# Fitting a nanobody to a PE-PGRS family protein

A site that mixes hydrophobic side chains with exposed backbone poses a double problem: a binder must cover the nonpolar surface while giving partners to the polar groups it buries. The site studied here, on a bacterial PE-PGRS family protein, combined strands, an acidic loop and the end of a helix. The binder was a 118-residue nanobody.

Target sequence: MITVNVKPGSKKGPLVQTHDDGTLTIYVPERAVDGKANEAVTKLLAAHLGVPKSRLELVSGATARVKRFRVTP

Starting nanobody: EVQLVESGGGLVQPGGSLRLSCAASGFNLKYFLLSWVRQAPGKGLEWIGRIYVLGTTDYNPSLQSLVTISRDNSKNTLYLQMNSLRAEDTATYYCAREQYYGDSMDYWGQGTTVTVSS

Folding the sequences together gives this model.
């Protein structure tokens, strides 16, 4: 499980910030109201991890700032 | 404080092999993207490759057959294995911590020098 704090609608984005405990803050320029923020976050997370996007599954937080992902085989 | 310290450089004959080390302190390297970069005398920086958070690697295509990046998370250490070394591989070799998508590296080591000569 990977925990991500999402900052949508951010001029800092696209950016992945790594914290020392292994949690992530992901900044995306896409706003939550545009409906594209989750896809943008998933794309950045996949690139950061070095896996295809198809190996990521959003487990919780579809409508929340804190999201949890699973890396599938 | 974040530090990266390269070691293992030296004089090697053409055709030889060498393994460089990059010891990290002040952070857990397993959570970050890390790269190896080199600079030959009088030349610009040349990116060698990176290791991603889950351990996959990506290489400069021109160097792919000659180099392997690995890490040992228990020792907080990144490695560069180089094989079939040539005179043009003479350079200072750096490890660097990447900030993904900013295409910038926020911390660099001081470098270790490799000289390939007979």
């Amino acid at each position: 499980m990977i925990t991500v704090n999402v900052k949508p609608g951010s001029k800092k984005g696209p950016l992945v910030q790594t914290h020392d405990d292994g949690t992530l803050t992901i900044y995306v320029p896409e706003r939550a109201v545009d409906g594209k923020a989750n896809e943008a976050v998933t794309k950045l997370l996949a690139a950061h991890l070095g896996v295809p996007k198809s190996r990521l599954e959003l487990v919780s937080g579809a409508t929340a700032r804190v999201k949890r992902f699973r890396v599938t085989p | 404080e974040v530090q990266l310290v390269e070691s293992g450089g030296g004089l090697v004959q053409p055709g030889g092999s060498l393994r460089l080390s990059c010891a990290a302190s002040g952070f857990n390297l397993k959570y970050f993207l890390l790269s190896w970069v080199r600079q030959a005398p009088g030349k610009g920086l040349e990116w060698i490759g990176r290791i991603y958070v889950l351990g996959t690697t990506d290489y400069n295509p021109s160097l792919q057959s000659l180099v392997t990046i690995s890490r040992d998370n228990s020792k907080n250490t990144l490695y560069l294995q180089m094989n079939s070394l040539r005179a043009e591989d003479t350079a200072t070799y750096y490890c660097a911590r990447e900030q993904y998508y900013g295409d910038s590296m926020d911390y660099w080591g001081q470098g270790t020098t490799v000289t390939v000569s007979s």

Residues are numbered sequentially along each chain, not by an antibody scheme. All structures and binding effects were computed, and experiments would be needed to confirm them. Each trial mutated the reference, the best design up to that point, and was compared with it.

## Trial 1: Y31F, Y100G, Y101I

Together, Y31F, Y100G and Y101I were predicted to boost binding. In CDR3, Tyr100 had rested on target Ala47 and Tyr101 on target Pro14. Now Ile101 lay against the target helix at Ala47 and His48 and made a backbone hydrogen bond with target Val16. Binder Gln99 gained backbone bonds to target Thr18, and binder Asp103 met target Leu15.

Gly100 made little contact, but its flexibility may have let the loop settle along the strand. In CDR1, Phe31 kept target Asp21 and Gly22 but left Asp20. All three mutations entered the reference, their separate shares unknown.

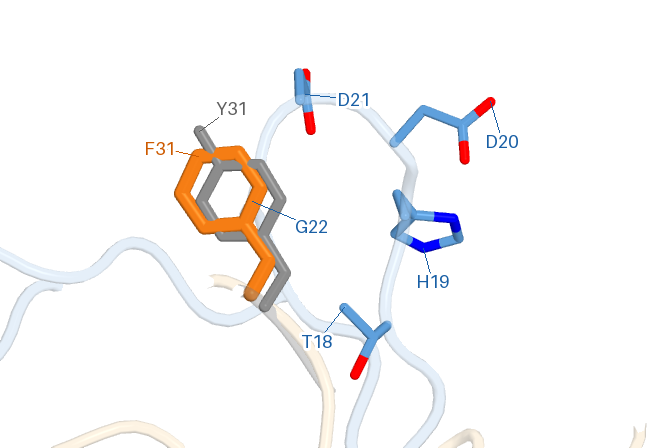
Y31F beside target Thr18 to Gly22, with the old side chain gray, the new one orange and target residues blue. Only one of the repeated predictions is pictured each time, with dashes for its possible hydrogen bonds; some don't hold up in repeat predictions, and the text doesn't count them.

## Trial 2: N28D, F32L, I101L

Computed binding went down sharply with N28D, F32L and I101L. Leu32 still touched target Thr18, and Leu101 kept the isoleucine's contacts, even adding a hydrogen bond to target His48. Position 28 lost a faint contact with target Asp20, and binder Phe31 slipped off target Asp21. These small changes hardly explained the drop, although Asp28 may have been repelled by the acidic loop.

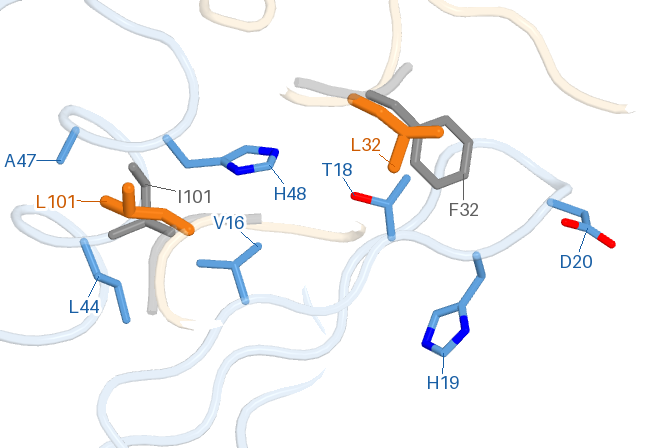
I101L and F32L, with target residues including Val16, Thr18, Ala47 and His48.

## Trial 3: F31N, L54Y, Q99D

The design carrying F31N, L54Y and Q99D ranked lower. Where the Phe31 ring had covered target Asp21 and Gly22, the small, polar Asn31 only grazed the surface. Tyr54 reproduced the leucine's contacts with target Leu49, Val51 and Val71, while Asp99 kept the bonds from its backbone to target Thr18 but lacked the glutamine's side-chain bond. Loss of the ring was a plausible cause, since glycine leaves backbone exposed for a flat group to cover.

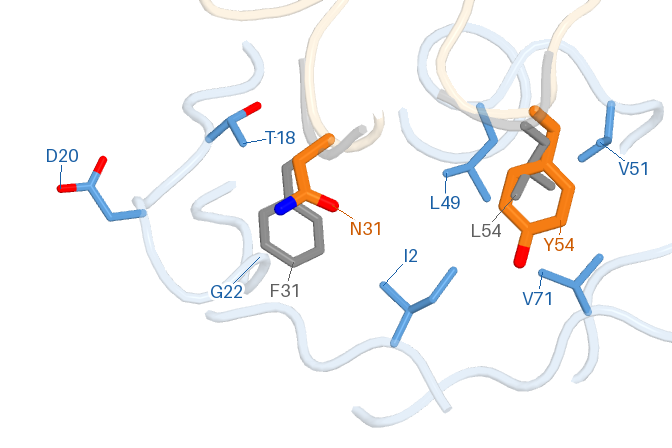
L54Y and F31N, with target residues including Gly22, Leu49, Val51 and Val71.

## Trial 4: F32M, Y52W, Q99D

F32M, Y52W and Q99D were expected to reduce affinity greatly. No reliable complex emerged, so the new contacts were unknown. In the reference, Phe32 lay on target Thr18 and Tyr52 on target Gly50. A flexible methionine and a larger indole may have fitted those places poorly.

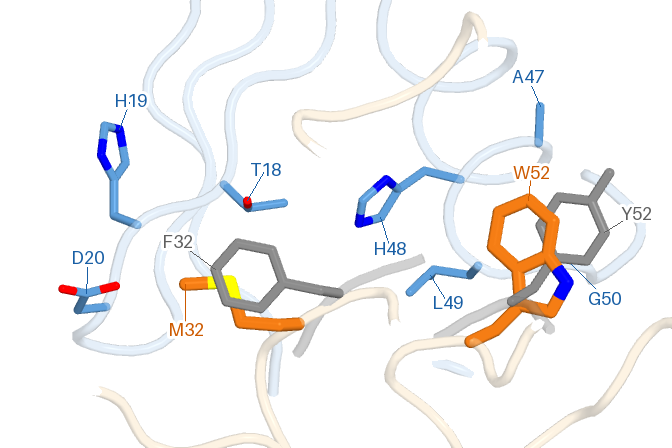
Y52W and F32M, with target Thr18 to Asp20 and Ala47 to Gly50.

## Trial 5: L33F, G102L, D103P

With L33F, G102L and D103P, the nanobody ranked far lower and could not be placed with confidence. Leu33 had contacted target His48, while Gly102 and Asp103 lay by target Leu15. A ring at 33 might have crowded the helix, or removing a glycine and adding a proline might have distorted CDR3.

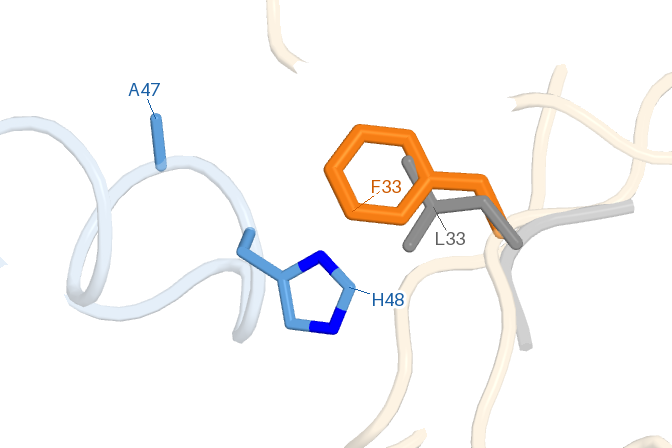
L33F beside target Ala47 and His48.

## Trial 6: L33I, Q99I

The pair L33I and Q99I was expected to enhance affinity. Ile33 stayed against target His48. Ile99 gave up the glutamine's side-chain hydrogen bond to target Thr18, retained those made by its backbone and added packing against target Gln17. Binder Arg97 also formed a salt bridge with target Asp20.

Because β-branched residues favor extended backbones, the isoleucines may have steadied the binding conformation. Both were carried forward.

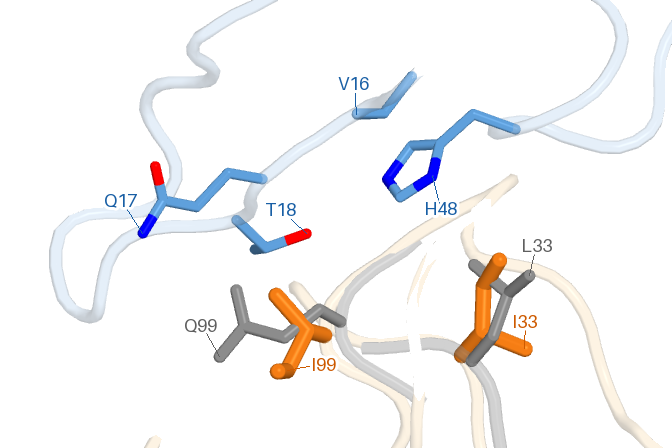
Q99I and L33I, with target Val16, Gln17, Thr18 and His48.

## Trial 7: F32K, Y52L, V53W

Combining F32K, Y52L and V53W was predicted to diminish binding severely, and the binding mode became uncertain. Phe32 had lain against target Thr18 and Asp20, Tyr52 against Gly50, and Val53 against His48 and Leu49. Removing two rings while enlarging the valine probably spoiled the fit, whatever attraction lysine might have had for the acidic loop.

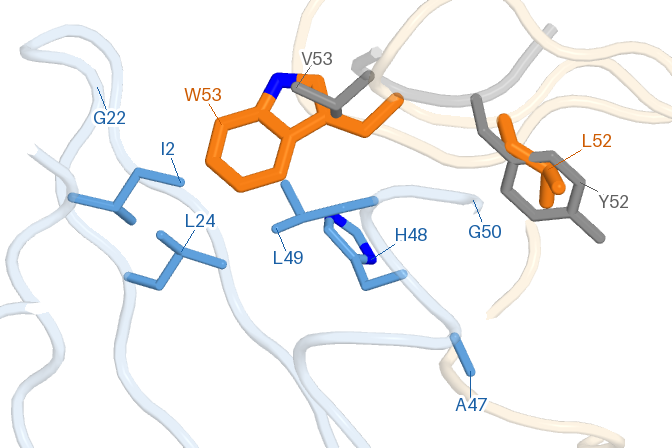
V53W and Y52L, with target residues including His48, Leu49 and Gly50.

## Trial 8: Y52F, I99E, D103G

After Y52F, I99E and D103G, computed binding went up. Phe52, lacking the tyrosine hydroxyl, touched target Leu49 as well as Gly50. Glu99 lost the packing against target Gln17 but preserved the backbone bonds to Thr18, suggesting that this position worked mainly through its main chain. Gly103, like the aspartate before it, only brushed the target.

The added nonpolar contact may have helped, but no mutation was tested alone. All three passed into the reference.

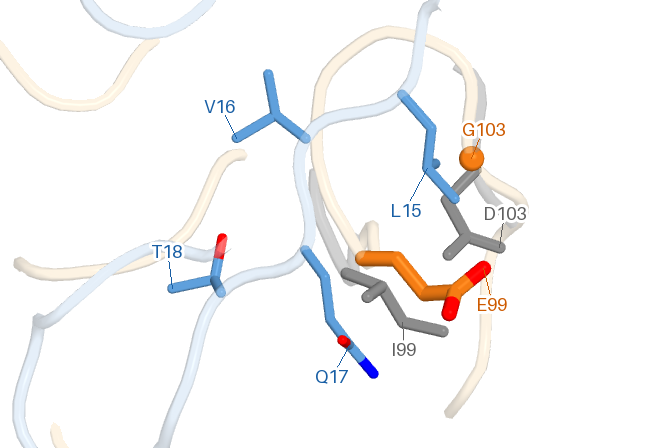
I99E and D103G beside target Leu15 to Thr18.

## Trial 9: F27L, F31Y, I33Y

The variant with F27L, F31Y and I33Y ranked much lower and gave no dependable pose. Phe27 had been peripheral, just reaching target Asp20, and tyrosine at 31 had been accommodated in the starting design. Suspicion therefore fell on Tyr33, perhaps too large for the isoleucine's place against target His48.

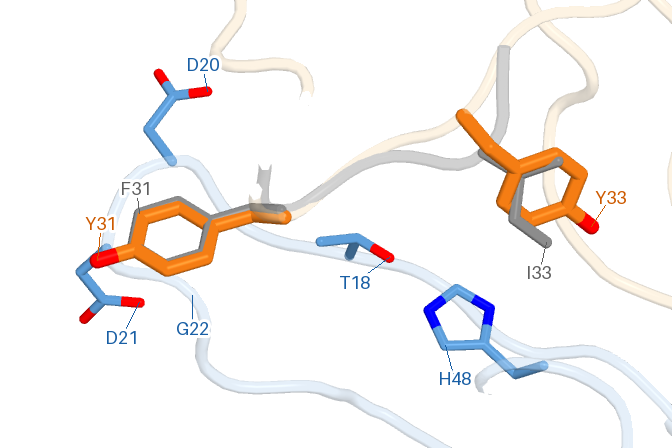
F31Y and I33Y, with target Thr18, Asp20 to Gly22 and His48.

## Trial 10: F31S, V53W, I101A

F31S, V53W and I101A were predicted to diminish binding substantially. Ser31 had only glancing contacts in place of the ring's packing against target Asp21 and Gly22. Trp53 kept the valine's partners and reached target Leu24, but neighboring Leu54 lost target Val51, as though the indole had displaced CDR2. Ala101 retained the isoleucine's contacts and added a bond to target His48, though a methyl group buries much less surface.

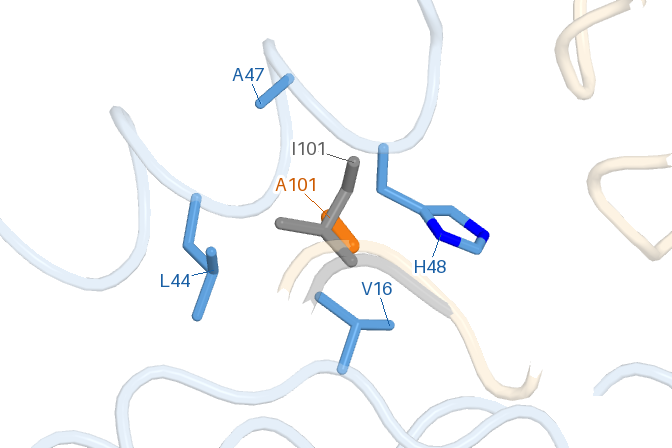
I101A among target Val16, Leu44, Ala47 and His48.

## Trial 11: F52L, L54V, G100D

Computed binding went down steeply with F52L, L54V and G100D, and the modelled complex was too uncertain to interpret. Phe52 and Leu54 had together covered target Leu49, Gly50, Val51 and Val71, a patch that smaller side chains might not span. Aspartate also put bulk and charge where Gly100 had passed close to target Val16, Thr18 and His48.

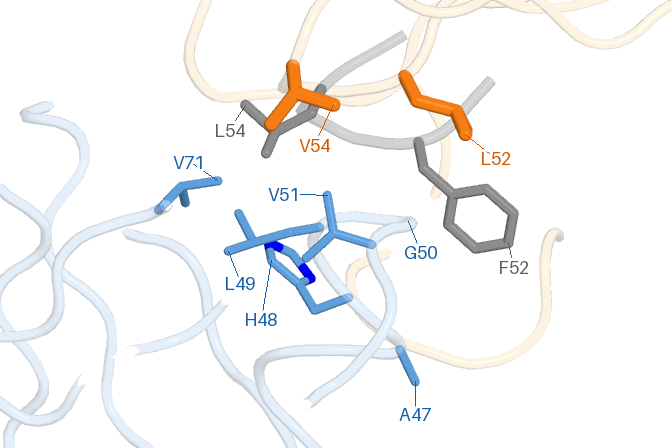
L54V and F52L, with target Ala47 to Val51 and Val71.

## Trial 12: F31R, F32L, T56L

Introducing F31R, F32L and T56L was expected to reduce affinity greatly. Arg31 made new hydrogen bonds to target Thr18, Gly22 and His48, but Leu32 no longer reached target Asp20, and Leu56 lacked the hydroxyl that had bonded to the backbone of target Gly50. The binder also lost the Arg97 salt bridge and the Glu99 bonds to target Thr18. New bonds at one position apparently could not repay these wider losses.

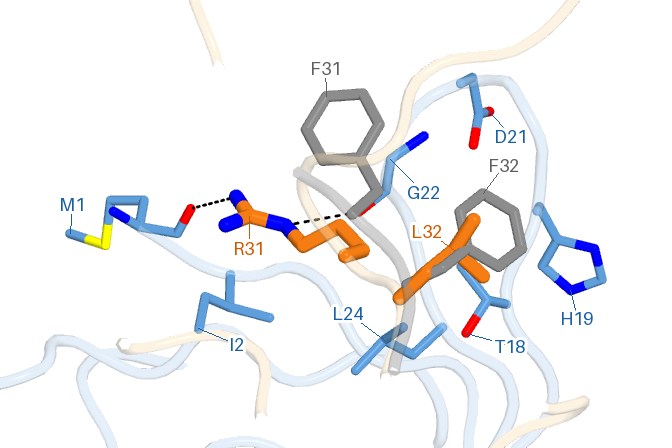
F31R and F32L, with target residues including Thr18, Asp21 and Gly22.

## Trial 13: F31Y, L54I, I101P

F31Y, L54I and I101P produced a design that ranked far lower. Pro101 kept the isoleucine's packing, but proline has no amide hydrogen, and the backbone bond to target Val16 disappeared. So did the binder's Glu99 bonds and Arg97 salt bridge, suggesting that CDR3 had loosened along the strand. Tyr31 gained contacts with target Thr18 and His48, whereas Ile54 lost target Val71.

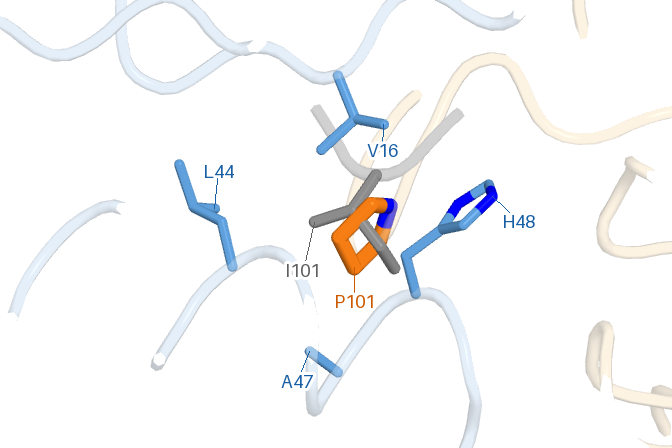
I101P beside target Val16, Leu44, Ala47 and His48.

## Trial 14: F31N, F32Q, V53T

The polar mutations F31N, F32Q and V53T were predicted to diminish binding strongly. Asn31 and Gln32 formed hydrogen bonds to target Asp20 and Thr18, respectively, but packed less widely than the rings. Thr53, although shaped like valine, scarcely met target His48 and Leu49. Binder Leu54 lost its bond to target Leu49 and its contact with Val51, and the Arg97 salt bridge broke. The new polar groups may have gained too little to offset shedding their water.

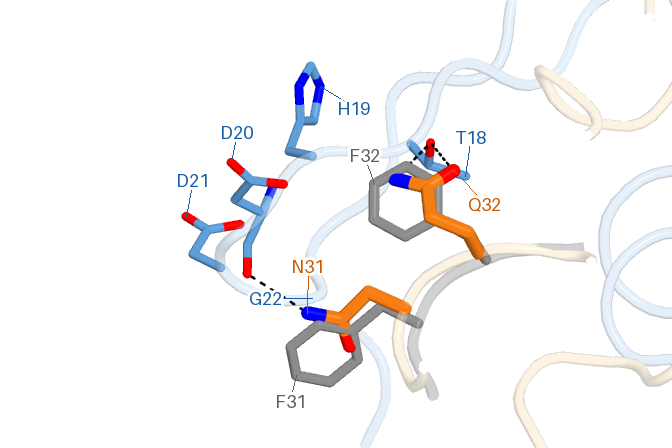
F31N and F32Q beside target Thr18 to Gly22.

## Trial 15: V53P, T56A, I101P

With V53P, T56A and I101P, computed binding went down by a wide margin. Both prolines preserved local packing, and binder Phe31 gained target Asp20. However, binder positions 54, 56 and 101 lost their hydrogen bonds to target Leu49, Gly50 and Val16, respectively. Leu54 also left target Val51, and the Arg97 salt bridge vanished. Packing alone seemed insufficient to hold either loop.

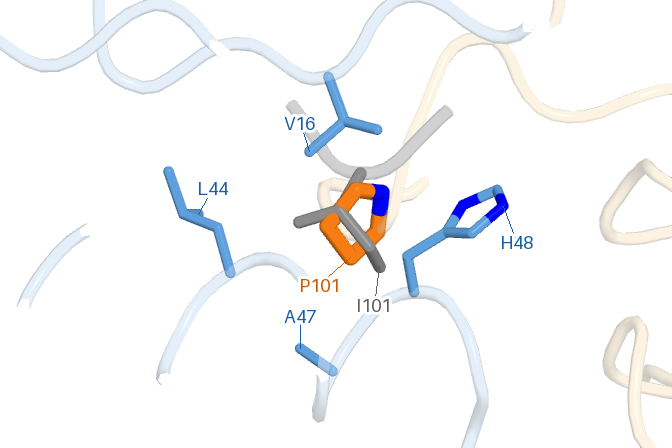
I101P with target Val16 and helix residues Leu44, Ala47 and His48.

## Trial 16: F31Y, F32H, I33Y

Three adjacent mutations, F31Y, F32H and I33Y, were expected to reduce affinity severely. No trustworthy structure showed what replaced the old packing against the target's acidic loop, Thr18 and His48. As in trials 5 and 9, an aromatic residue at binder position 33 accompanied an uncertain pose, consistent with crowding, though the more polar rings at 31 and 32 could have contributed.

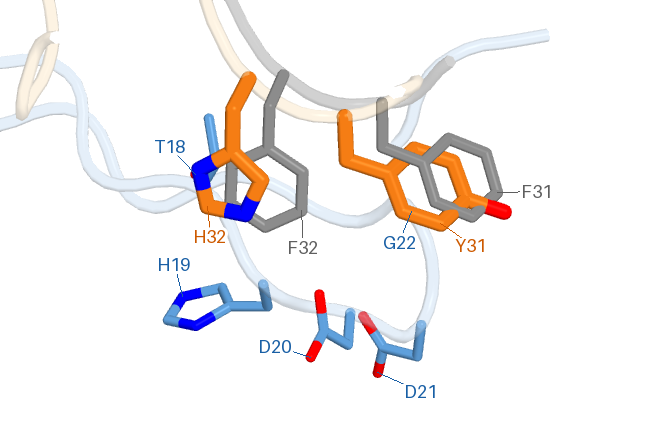
F31Y and F32H beside target Thr18 to Gly22.

## Trial 17: T56R, D58K, I101P

The nanobody bearing T56R, D58K and I101P ranked much lower. Arg56 lost the threonine's hydrogen bond to target Gly50, while position 58 made no lasting contact before or after. Pro101 again lacked the bond to target Val16, and the binder's Glu99 bonds and Arg97 salt bridge were lost too. The repeated pattern implicated proline, although it was never tried alone.

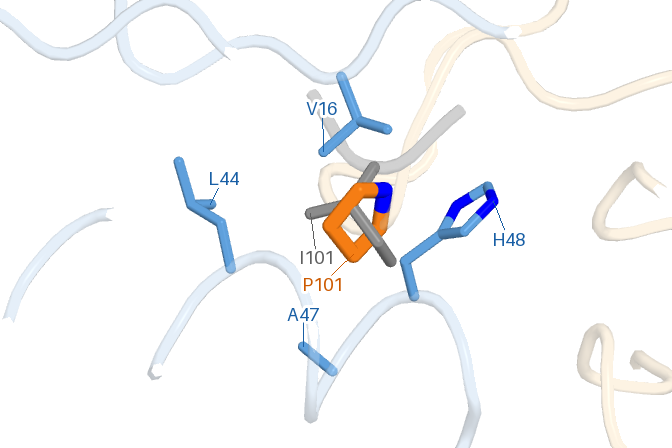
I101P and the surrounding target residues Val16, Leu44, Ala47 and His48.

## What the target wants from a binder

The best design came from trial 8 and ranked far higher than the start, with a confidently predicted interface. Relative to the starting nanobody, it carried Y31F, L33I, Y52F, Q99E, Y100G, Y101I and D103G.

Final nanobody: EVQLVESGGGLVQPGGSLRLSCAASGFNLKFFILSWVRQAPGKGLEWIGRIFVLGTTDYNPSLQSLVTISRDNSKNTLYLQMNSLRAEDTATYYCAREEGIGGSMDYWGQGTTVTVSS

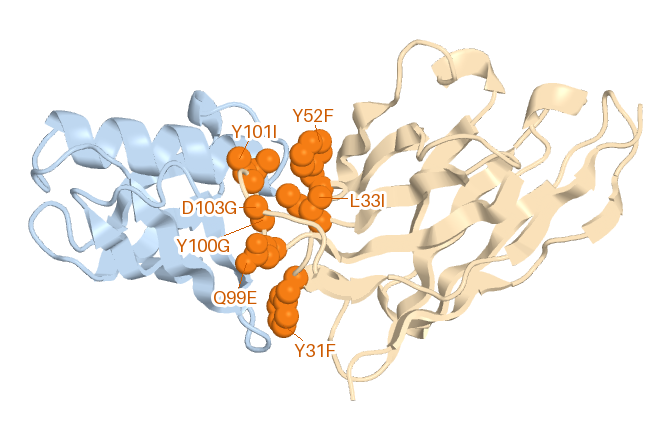
The final complex, with the target pale blue, the binder pale orange and side chains that differ from the start as orange spheres.

The predictions favored hydrogen bonds to the target's backbone, surrounded by well-fitted nonpolar side chains. In CDR3, this meant main-chain bonds from position 99 to target Thr18 and from Ile101 to target Val16, with a flexible Gly100 between them. Ile101 also covered target Ala47 and His48, and Arg97 paired with target Asp20. Position 99 accepted quite different side chains.

In CDR1, the predictions favored phenylalanines at 31 and 32 against target Thr18 and the acidic loop, and an aliphatic residue at 33 against target His48. In CDR2, they favored hydrophobic Phe52, Val53 and Leu54 around target Leu49, with the Leu54 backbone bonded to that residue and the Thr56 hydroxyl to target Gly50.

Designs ranked lower with small or polar replacements for the CDR1 phenylalanines, aromatic bulk at 33 or 53, loss of Thr56, or proline at 101. Because mutations were always made in groups, these were inferred preferences, best supported where the same pattern recurred.